A helical minibinder against ribulose-phosphate 3-epimerase

The starting design is a 70-residue minibinder that lays its first and third helices across a mostly helical patch of ribulose-phosphate 3-epimerase from the Parcubacteria group. All structures and binding effects described here are computed rather than measured.

Target sequence: MQRIIPAILTADPAELREGLKTLKGHANWVHVDVMDGKFVPNTSVNLFELGEASQIFNIEIHLMVESPEKYFEDCKGIGAKRVIFHLEAAKNPAEVLQKMEECGFQKEIALNPPTPVSKLAPYVERLDAVMVMSVNPGFQQQEFISDVLSKVSEIRRLKQDILVGIDGGINEQTIKQAFGAGVDYACAGSAVMKTSDPVAALKHLQELISQ

Starting design: QDVFDLMENASRNFYKFAQALREGDVAAARAALEEFLAQYPESEREYFRALYERFVRRYHGFSAERVGLR

Computed backbone of the complex, before any changes:
């Protein structure tokens, strides 16, 4: 299983393509951030720009958007393997999950740092994964919020075998404590993609958690 | 054909299409769609036409019927 997933956050289609080119043959999973300027104060490339990338990668789409269900057909159309929506973005999470279940991709809910795991409990049996946010979504270069790490064990008590991911502030200084808390995978954005050699950076993070 | 060439071509055609719609140029919008579809086998083109139409509605607010995509 790939435990470090490189994350791409960009509004530039050429930057998206160049990032994916760099990762080809070095990562099987990629995480692509989608922001609508409403749920978070930033925007990103539209999903159409992913085109045929699902022929190369397992694509995880992180929807930082209002009304995430409006994006599910788009996610299906580009061949997304897993789709993440924020619990806080859904007026009725049960209805969002029902629409999501019709699409065939893996289902994941992200929890913002202030959101307690108890809010997830009614939905957890319907999920393939849960994403623990370790920064507030939509803001770059935030410090890692280590207090969220206690959520990993709380989520496991709700569903023992659920996949738990973490996103935000993952780098050389934070990755060991994230995996020490028991996450299955971590999304690493700037620590990988904003370096002179993203492949070397990805390998370095993987080495830090080997054992 | 290389996946990244397909992605770049799709992006370019989507931009051409969006510009044509903002200018009210239906013929140019149709040409951009046909150029996009031409990179796929005929058996797949209805799927990609439907995909393209969905993104047009979402990102540009145009009806498929109004621009002749359906």
């Amino acid at each position: 299983m790939q435990r470090i997933i490189p994350a791409i956050l960009t509004a530039d289609p050429a930057e998206l393509r160049e990032g994916l080119k760099t990762l080809k043959g070095h990562a099987n999973w990629v995480h692509v951030d989608v922001m609508d300027g409403k749920f978070v104060p930033n925007t990103s490339v539209n999903l159409f720009e992913l085109g045929e990338a699902s022929q190369i990668f397992n694509i995880e789409i992180h929807l930082m958007v209002e009304s995430p269900e409006k994006y599910f057909e788009d996610c299906k159309g580009i061949g997304a393997k897993r789709v993440i929506f924020h619990l806080e973005a859904a007026k009725n999470p049960a209805e969002v999950l029902q629409k999501m279940e019709e699409c065939g991709f893996q289902k994941e809910i992200a929890l913002n740092p202030p959101t307690p795991v108890s809010k997830l409990a009614p939905y957890v049996e319907r999920l393939d994964a849960v994403m623990v946010m370790s920064v507030n979504p939509g803001f770059q270069q935030q410090e890692f919020i280590s207090d969220v790490l206690s959520k990993v064990s709380e989520i496991r008590r709700l569903k023992q075998d659920i996949l738990v991911g973490i996103d935000g502030g993952i780098n050389e200084q934070t990755i060991k404590q994230a995996f020490g808390a028991g996450v299955d995978y971590a999304c690493a954005g700037s620590a990988v993609m904003k370096t002179s050699d993203p492949v070397a950076a990805l390998k370095h993070l993987q080495e830090l958690i080997s054992q | 054909q290389d996946v990244f060439d397909l992605m770049e071509n799709a992006s370019r055609n989507f931009y051409k299409f969006a510009q044509a719609l903002r200018e009210g140029d239906v013929a140019a919008a149709r040409a951009a769609l046909e150029e996009f579809l031409a990179q796929y086998p005929e058996s797949e083109r209805e799927y990609f036409r439907a995909l393209y139409e969905r993104f047009v509605r979402r990102y540009h607010g145009f009806s498929a019927e109004r621009v002749g995509l359906r």

On binder helix 1, Val3, Phe4 and Met7 cover a stretch of the target that includes Leu20, Leu50, Ala53 and Ile56. Helix 3 runs past target Glu73, Asp74 and Gly77. The target's Phe48 is surrounded by binder Ala10, Phe14, Phe36, Tyr52 and Phe55. Each design below is made from the current lead and compared with it, beginning with this one.

R58Y comes out behind in the prediction. Arg58, on binder helix 3, forms a salt bridge with target Asp74, hydrogen bonds to the backbone of Lys70 and rests against Tyr71. Tyrosine lacks the charge for that bridge, which may explain the loss, although the variant cannot be placed reliably on the target.

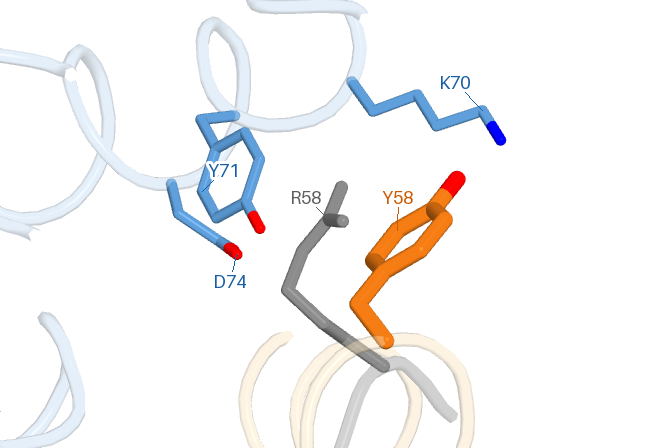
R58Y beside target Lys70, Tyr71 and Asp74, with the old side chain in gray, the new one in orange and target residues in blue. Only one of the repeated predictions is pictured each time, with dashes for its possible hydrogen bonds; a bond that most other predictions lack is treated as absent in the text.

L6R is predicted to stabilize the complex. Leu6 on binder helix 1 lies against target Glu52, pairing a hydrocarbon with an acid. Arginine keeps that contact and adds a salt bridge, the likely source of the gain. Binder Tyr40 also settles against the same glutamate. This design becomes the current lead.

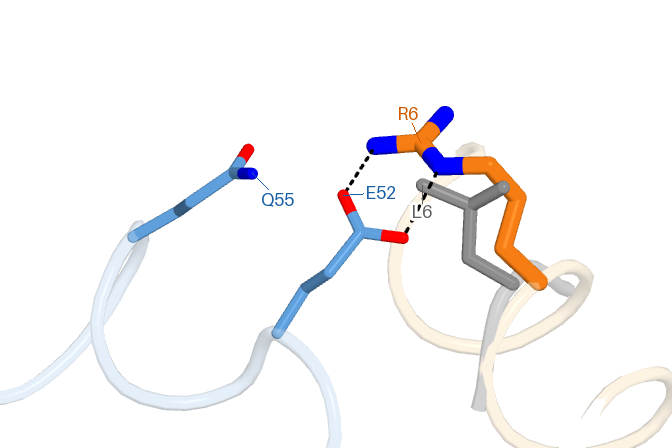
L6R with target Glu52 and Gln55.

With F55V, computed binding goes down. Phe55 on binder helix 3 reaches target Leu47, Phe48, Asp74 and Ile78, whereas valine reaches only Phe48. Binder Ala10, Phe36 and Tyr52 also lose touch with that target ring. The short side chain seems to loosen the whole cluster while offering no polar bond in return.

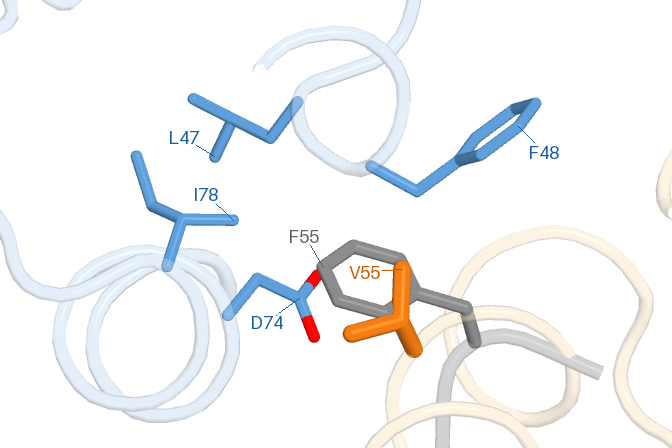
F55V among target Leu47, Phe48, Asp74 and Ile78.

Y59N scores below the current lead. Tyr59 on binder helix 3 leans on target Asn46, while asparagine finds no lasting partner. Binder Leu51 gains contact with target Phe48, but the binder's Tyr40 and Phe48 both let go of target Glu52, so the cost may partly arise away from the mutation.

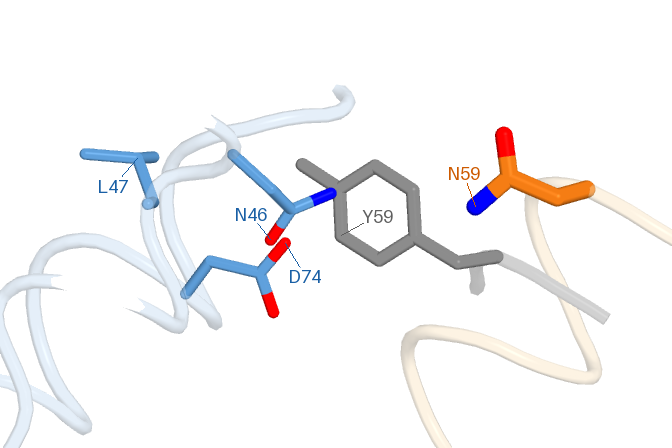
Y59N near target Asn46, Leu47 and Asp74.

R6G+R58K underperforms by a wide margin in silico. Glycine removes the binder's salt bridge to target Glu52 and tends to weaken helices. Lysine keeps the charge facing target Asp74 but has fewer ways to hydrogen bond than arginine. No dependable binding geometry emerges, and the two effects cannot be separated.

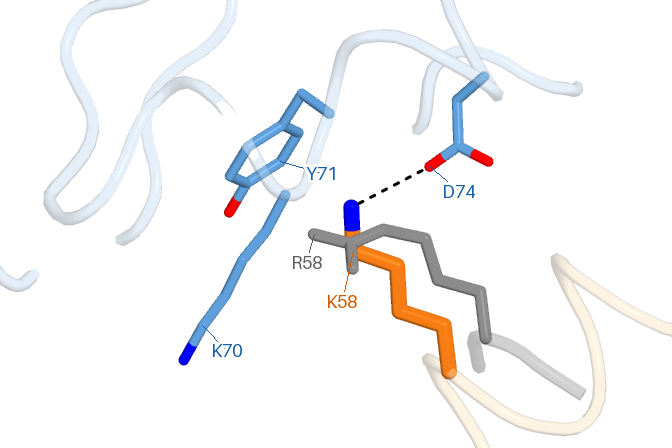
R58K with target Lys70, Tyr71 and Asp74.

V3E+E8F comes out far behind in the prediction. In the current lead, binder Val3 touches target Glu52, Gln55 and Ile56, and binder Glu8 lies against target Arg17. The pair puts an acid next to an acid and removes another from beside a base. Either could hurt, but the modelled placement is too uncertain to tell.

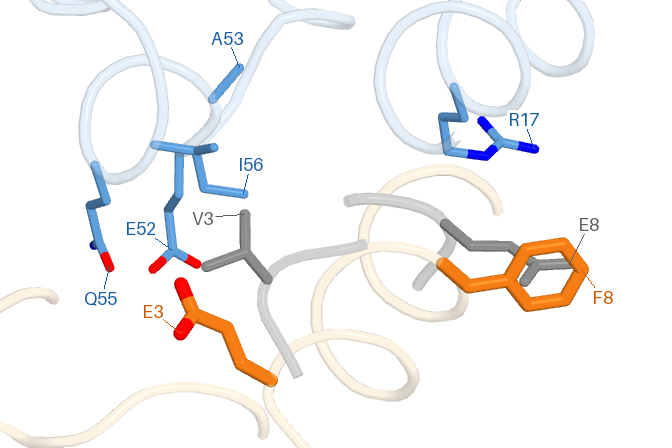
V3E+E8F laid onto the earlier design's pose, with target Arg17, Glu52, Gln55 and Ile56.

Y59F leaves computed binding about level. Without its hydroxyl, binder residue 59 no longer holds target Asn46, and binder Ala10 and Phe36 slip off target Phe48. Binder Tyr40 also loses its hydrogen bond. New contacts may compensate, including a salt bridge from binder Arg57 to target Glu73. The current lead keeps Tyr59.

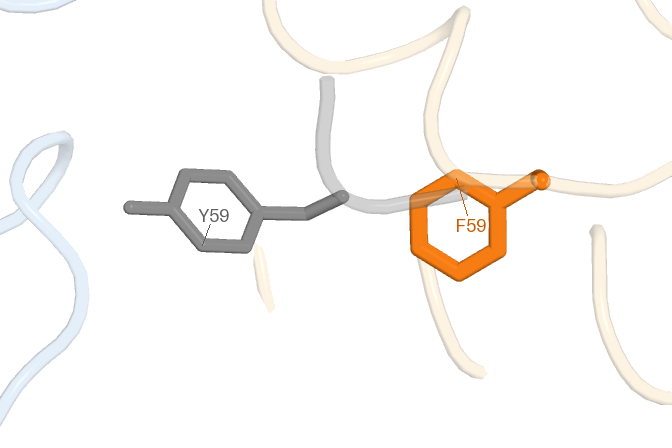
Y59F, with the old binder laid onto the new pose.

Y47R+F55N outperforms the current lead in silico. On binder helix 3, Arg47 keeps the hydrogen bond that tyrosine makes to the backbone of target Gly77. Asn55 gives up target Leu47 and Ile78 but stays on Phe48 and hydrogen bonds to Asp74. Binder Leu51 shifts from target Gly77 onto Phe48, Asp74 and Ile78, perhaps covering for the missing ring. Neither mutation can be credited alone, and both are carried forward with L6R.

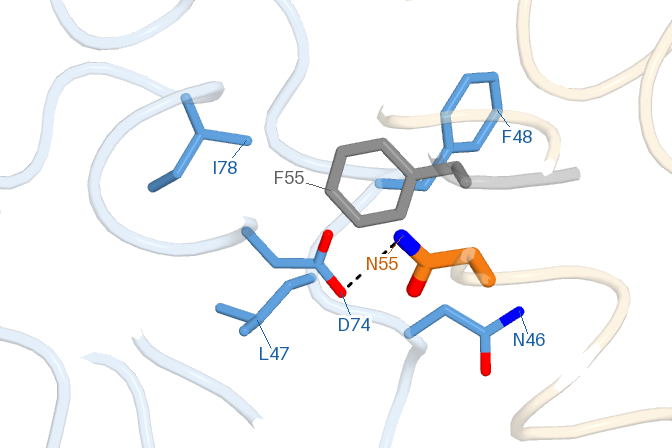
F55N among target Asn46, Leu47, Phe48, Asp74 and Ile78.

F4E is predicted to destabilize the complex severely. Phe4 on binder helix 1 sits against target Leu20, Lys21 and Ile56. Glutamate trades all of this for a salt bridge to target Lys24. An ion pair at the surface is apparently a poor substitute for a ring covering nonpolar side chains, even with lysines close by.

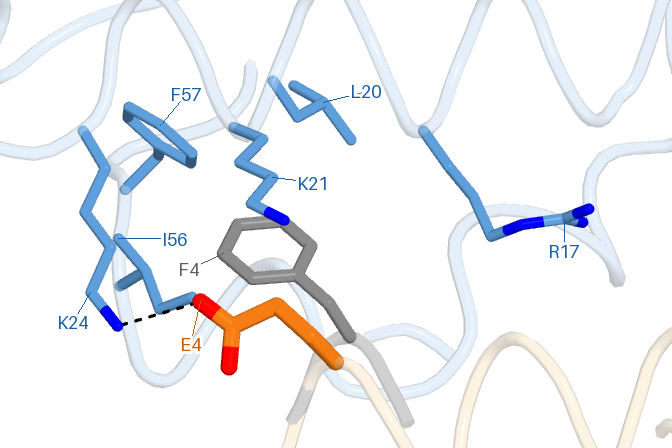
F4E with target Leu20, Lys21, Lys24 and Ile56.

V3K sends computed binding sharply down. Lysine touches the same target residues as binder Val3, namely Glu52, Gln55 and Ile56, and forms no salt bridge. The only contact lost is between the binder's Phe48 and target Glu52, so the contacts do not account for a drop this large.

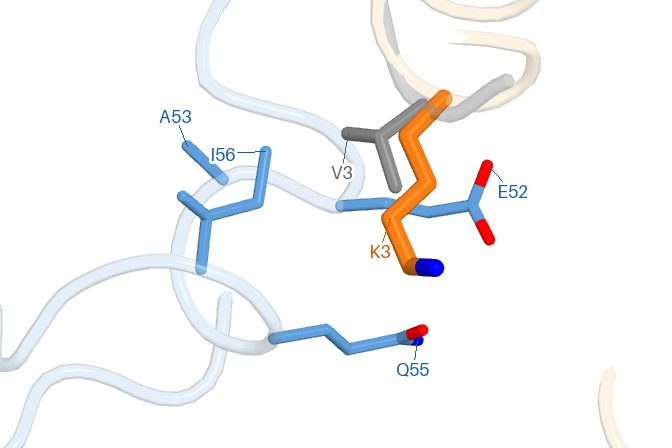
V3K beside target Glu52, Ala53, Gln55 and Ile56.

N55Y scores below the current lead. Tyrosine stays on target Phe48 and reaches Asn46, but forfeits the hydrogen bond to Asp74, while binder Arg58 loses target Tyr71. It also misses target Leu47 and Ile78, which phenylalanine reaches from this position, possibly because the hydroxyl steers the ring elsewhere.

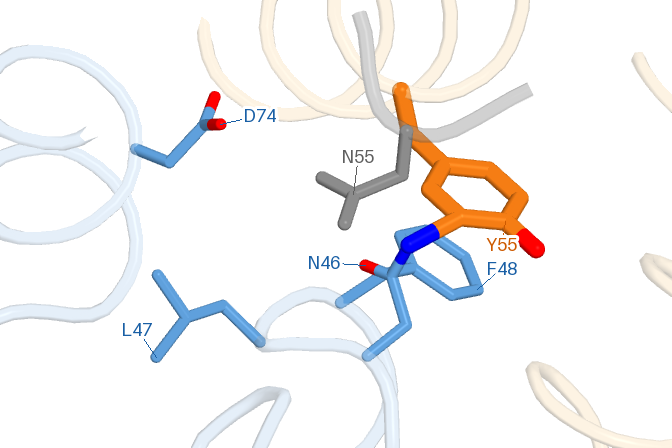
N55Y with target Asn46, Leu47, Phe48 and Asp74.

F4D+N55M falls far behind in the prediction. Aspartate replaces the binder ring that covers target Leu20 and Ile56, and methionine cannot reproduce the hydrogen bond to target Asp74. The result for F4E makes position 4 the stronger suspect, but with no trustworthy structure and no separate test, the effect of methionine stays open.

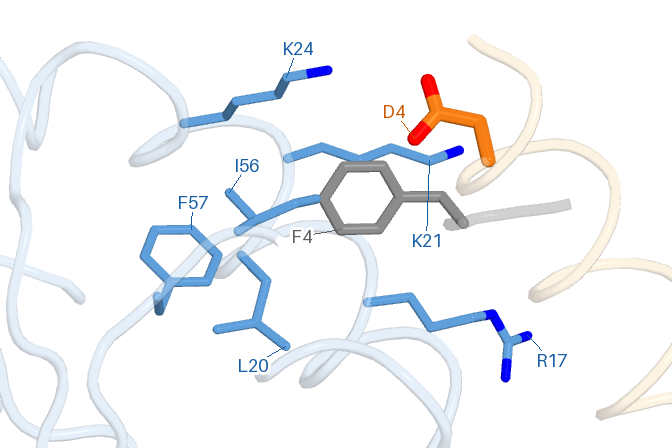
F4D laid onto the earlier design's pose, near target Leu20, Lys21, Lys24 and Ile56.

With Y52L+N55F, computed binding goes up. Leu52 on binder helix 3 maintains contact with target Phe48 using a smaller, wholly nonpolar side chain, and Phe55 again spans target Leu47, Phe48, Asp74 and Ile78. Binder Tyr15 and Tyr40 gain hydrogen bonds to target Glu49 and Glu52, respectively. Binder Leu51 moves back to target Gly77, and binder Arg47 loses its bond there. A better nonpolar fit around target Phe48 is a plausible reason, though the credit belongs to the pair. This design becomes the current lead.

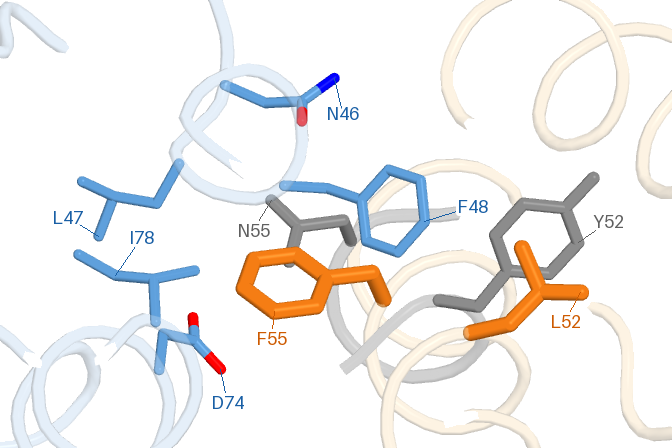
Y52L+N55F among target Asn46, Leu47, Phe48, Asp74 and Ile78.

M7Y+R54K scores far below the current lead. Binder Met7 fits against target Arg17, Leu50 and Ala53, where a rigid ring may be too bulky. Binder Arg54 touches target Glu73 and forms a salt bridge with Asp74, which the shorter lysine may not match. The variant's position on the target is unresolved, so both explanations are tentative.

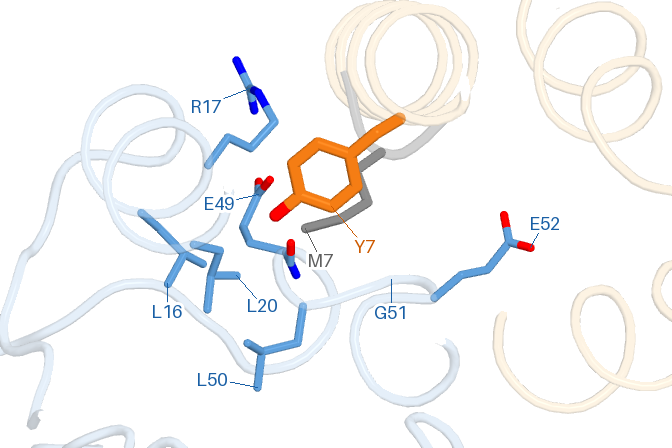
M7Y laid onto the earlier design's pose, with target Arg17, Leu20, Glu49 and Leu50.

F4E+L51N underperforms heavily in silico. It makes polar two nonpolar binder residues: Phe4, which covers target Leu20 and Ile56, and Leu51, which meets target Phe48 and Gly77. The prediction settles on no clear arrangement. Since F4E alone is very costly in an earlier lead, this says little about Asn51.

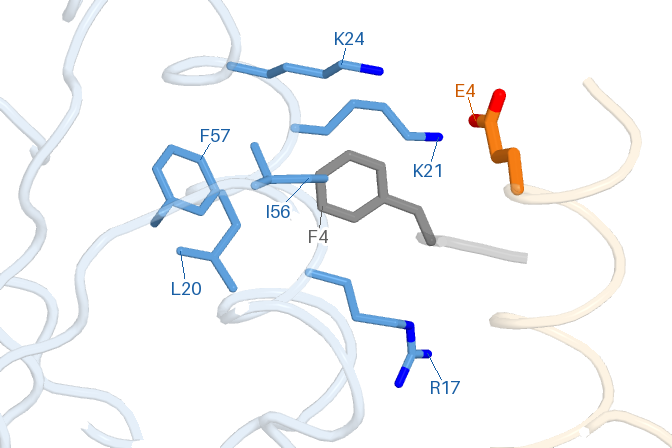
F4E laid onto the earlier design's pose, beside target Leu20, Lys21, Lys24 and Ile56.

The best design overall is the one produced by Y52L+N55F. It differs from the start by L6R+Y47R+Y52L, with position 55 back at phenylalanine. It comes out far ahead of the start in the prediction, and its interface is modelled with confidence.

Final design: QDVFDRMENASRNFYKFAQALREGDVAAARAALEEFLAQYPESERERFRALLERFVRRYHGFSAERVGLR

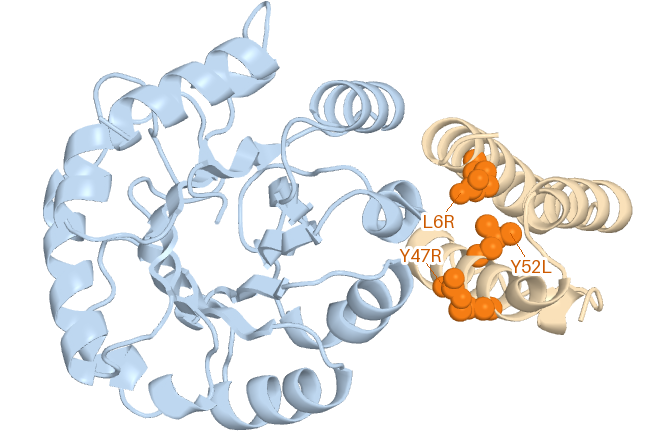
The whole final complex, with the target in pale blue, the binder in pale orange and side chains that differ from the start as orange spheres.

The predictions favor a binder that covers two nonpolar areas of this target. Around target Leu20, Leu50 and Ile56, they favor binder Val3, Phe4 and Met7: a compact uncharged residue, an aromatic ring and, less certainly, a flexible nonpolar chain. Around target Phe48, they favor a nonpolar enclosure that includes binder Leu51, Leu52 and Phe55. Asparagine is workable at position 55 alongside Arg47, whereas valine trails phenylalanine and tyrosine trails asparagine.

Beside these areas, the predictions favor arginines facing the target's acids, with binder Arg6 at target Glu52 and binder Arg54 and Arg58 at target Asp74. Single mutations support positions 6 and 58, while the separate value of Arg47, Leu52 and Arg54 is untested. Binder position 59 does about equally well with tyrosine or phenylalanine and less well with asparagine. The clearest things to avoid are an acid at position 4, lysine at position 3 and loss of the positive charge at position 58. An opposite charge nearby on the target is not enough to justify a charged side chain: it helps in the model at position 6, where the existing contact survives and a salt bridge is added to it.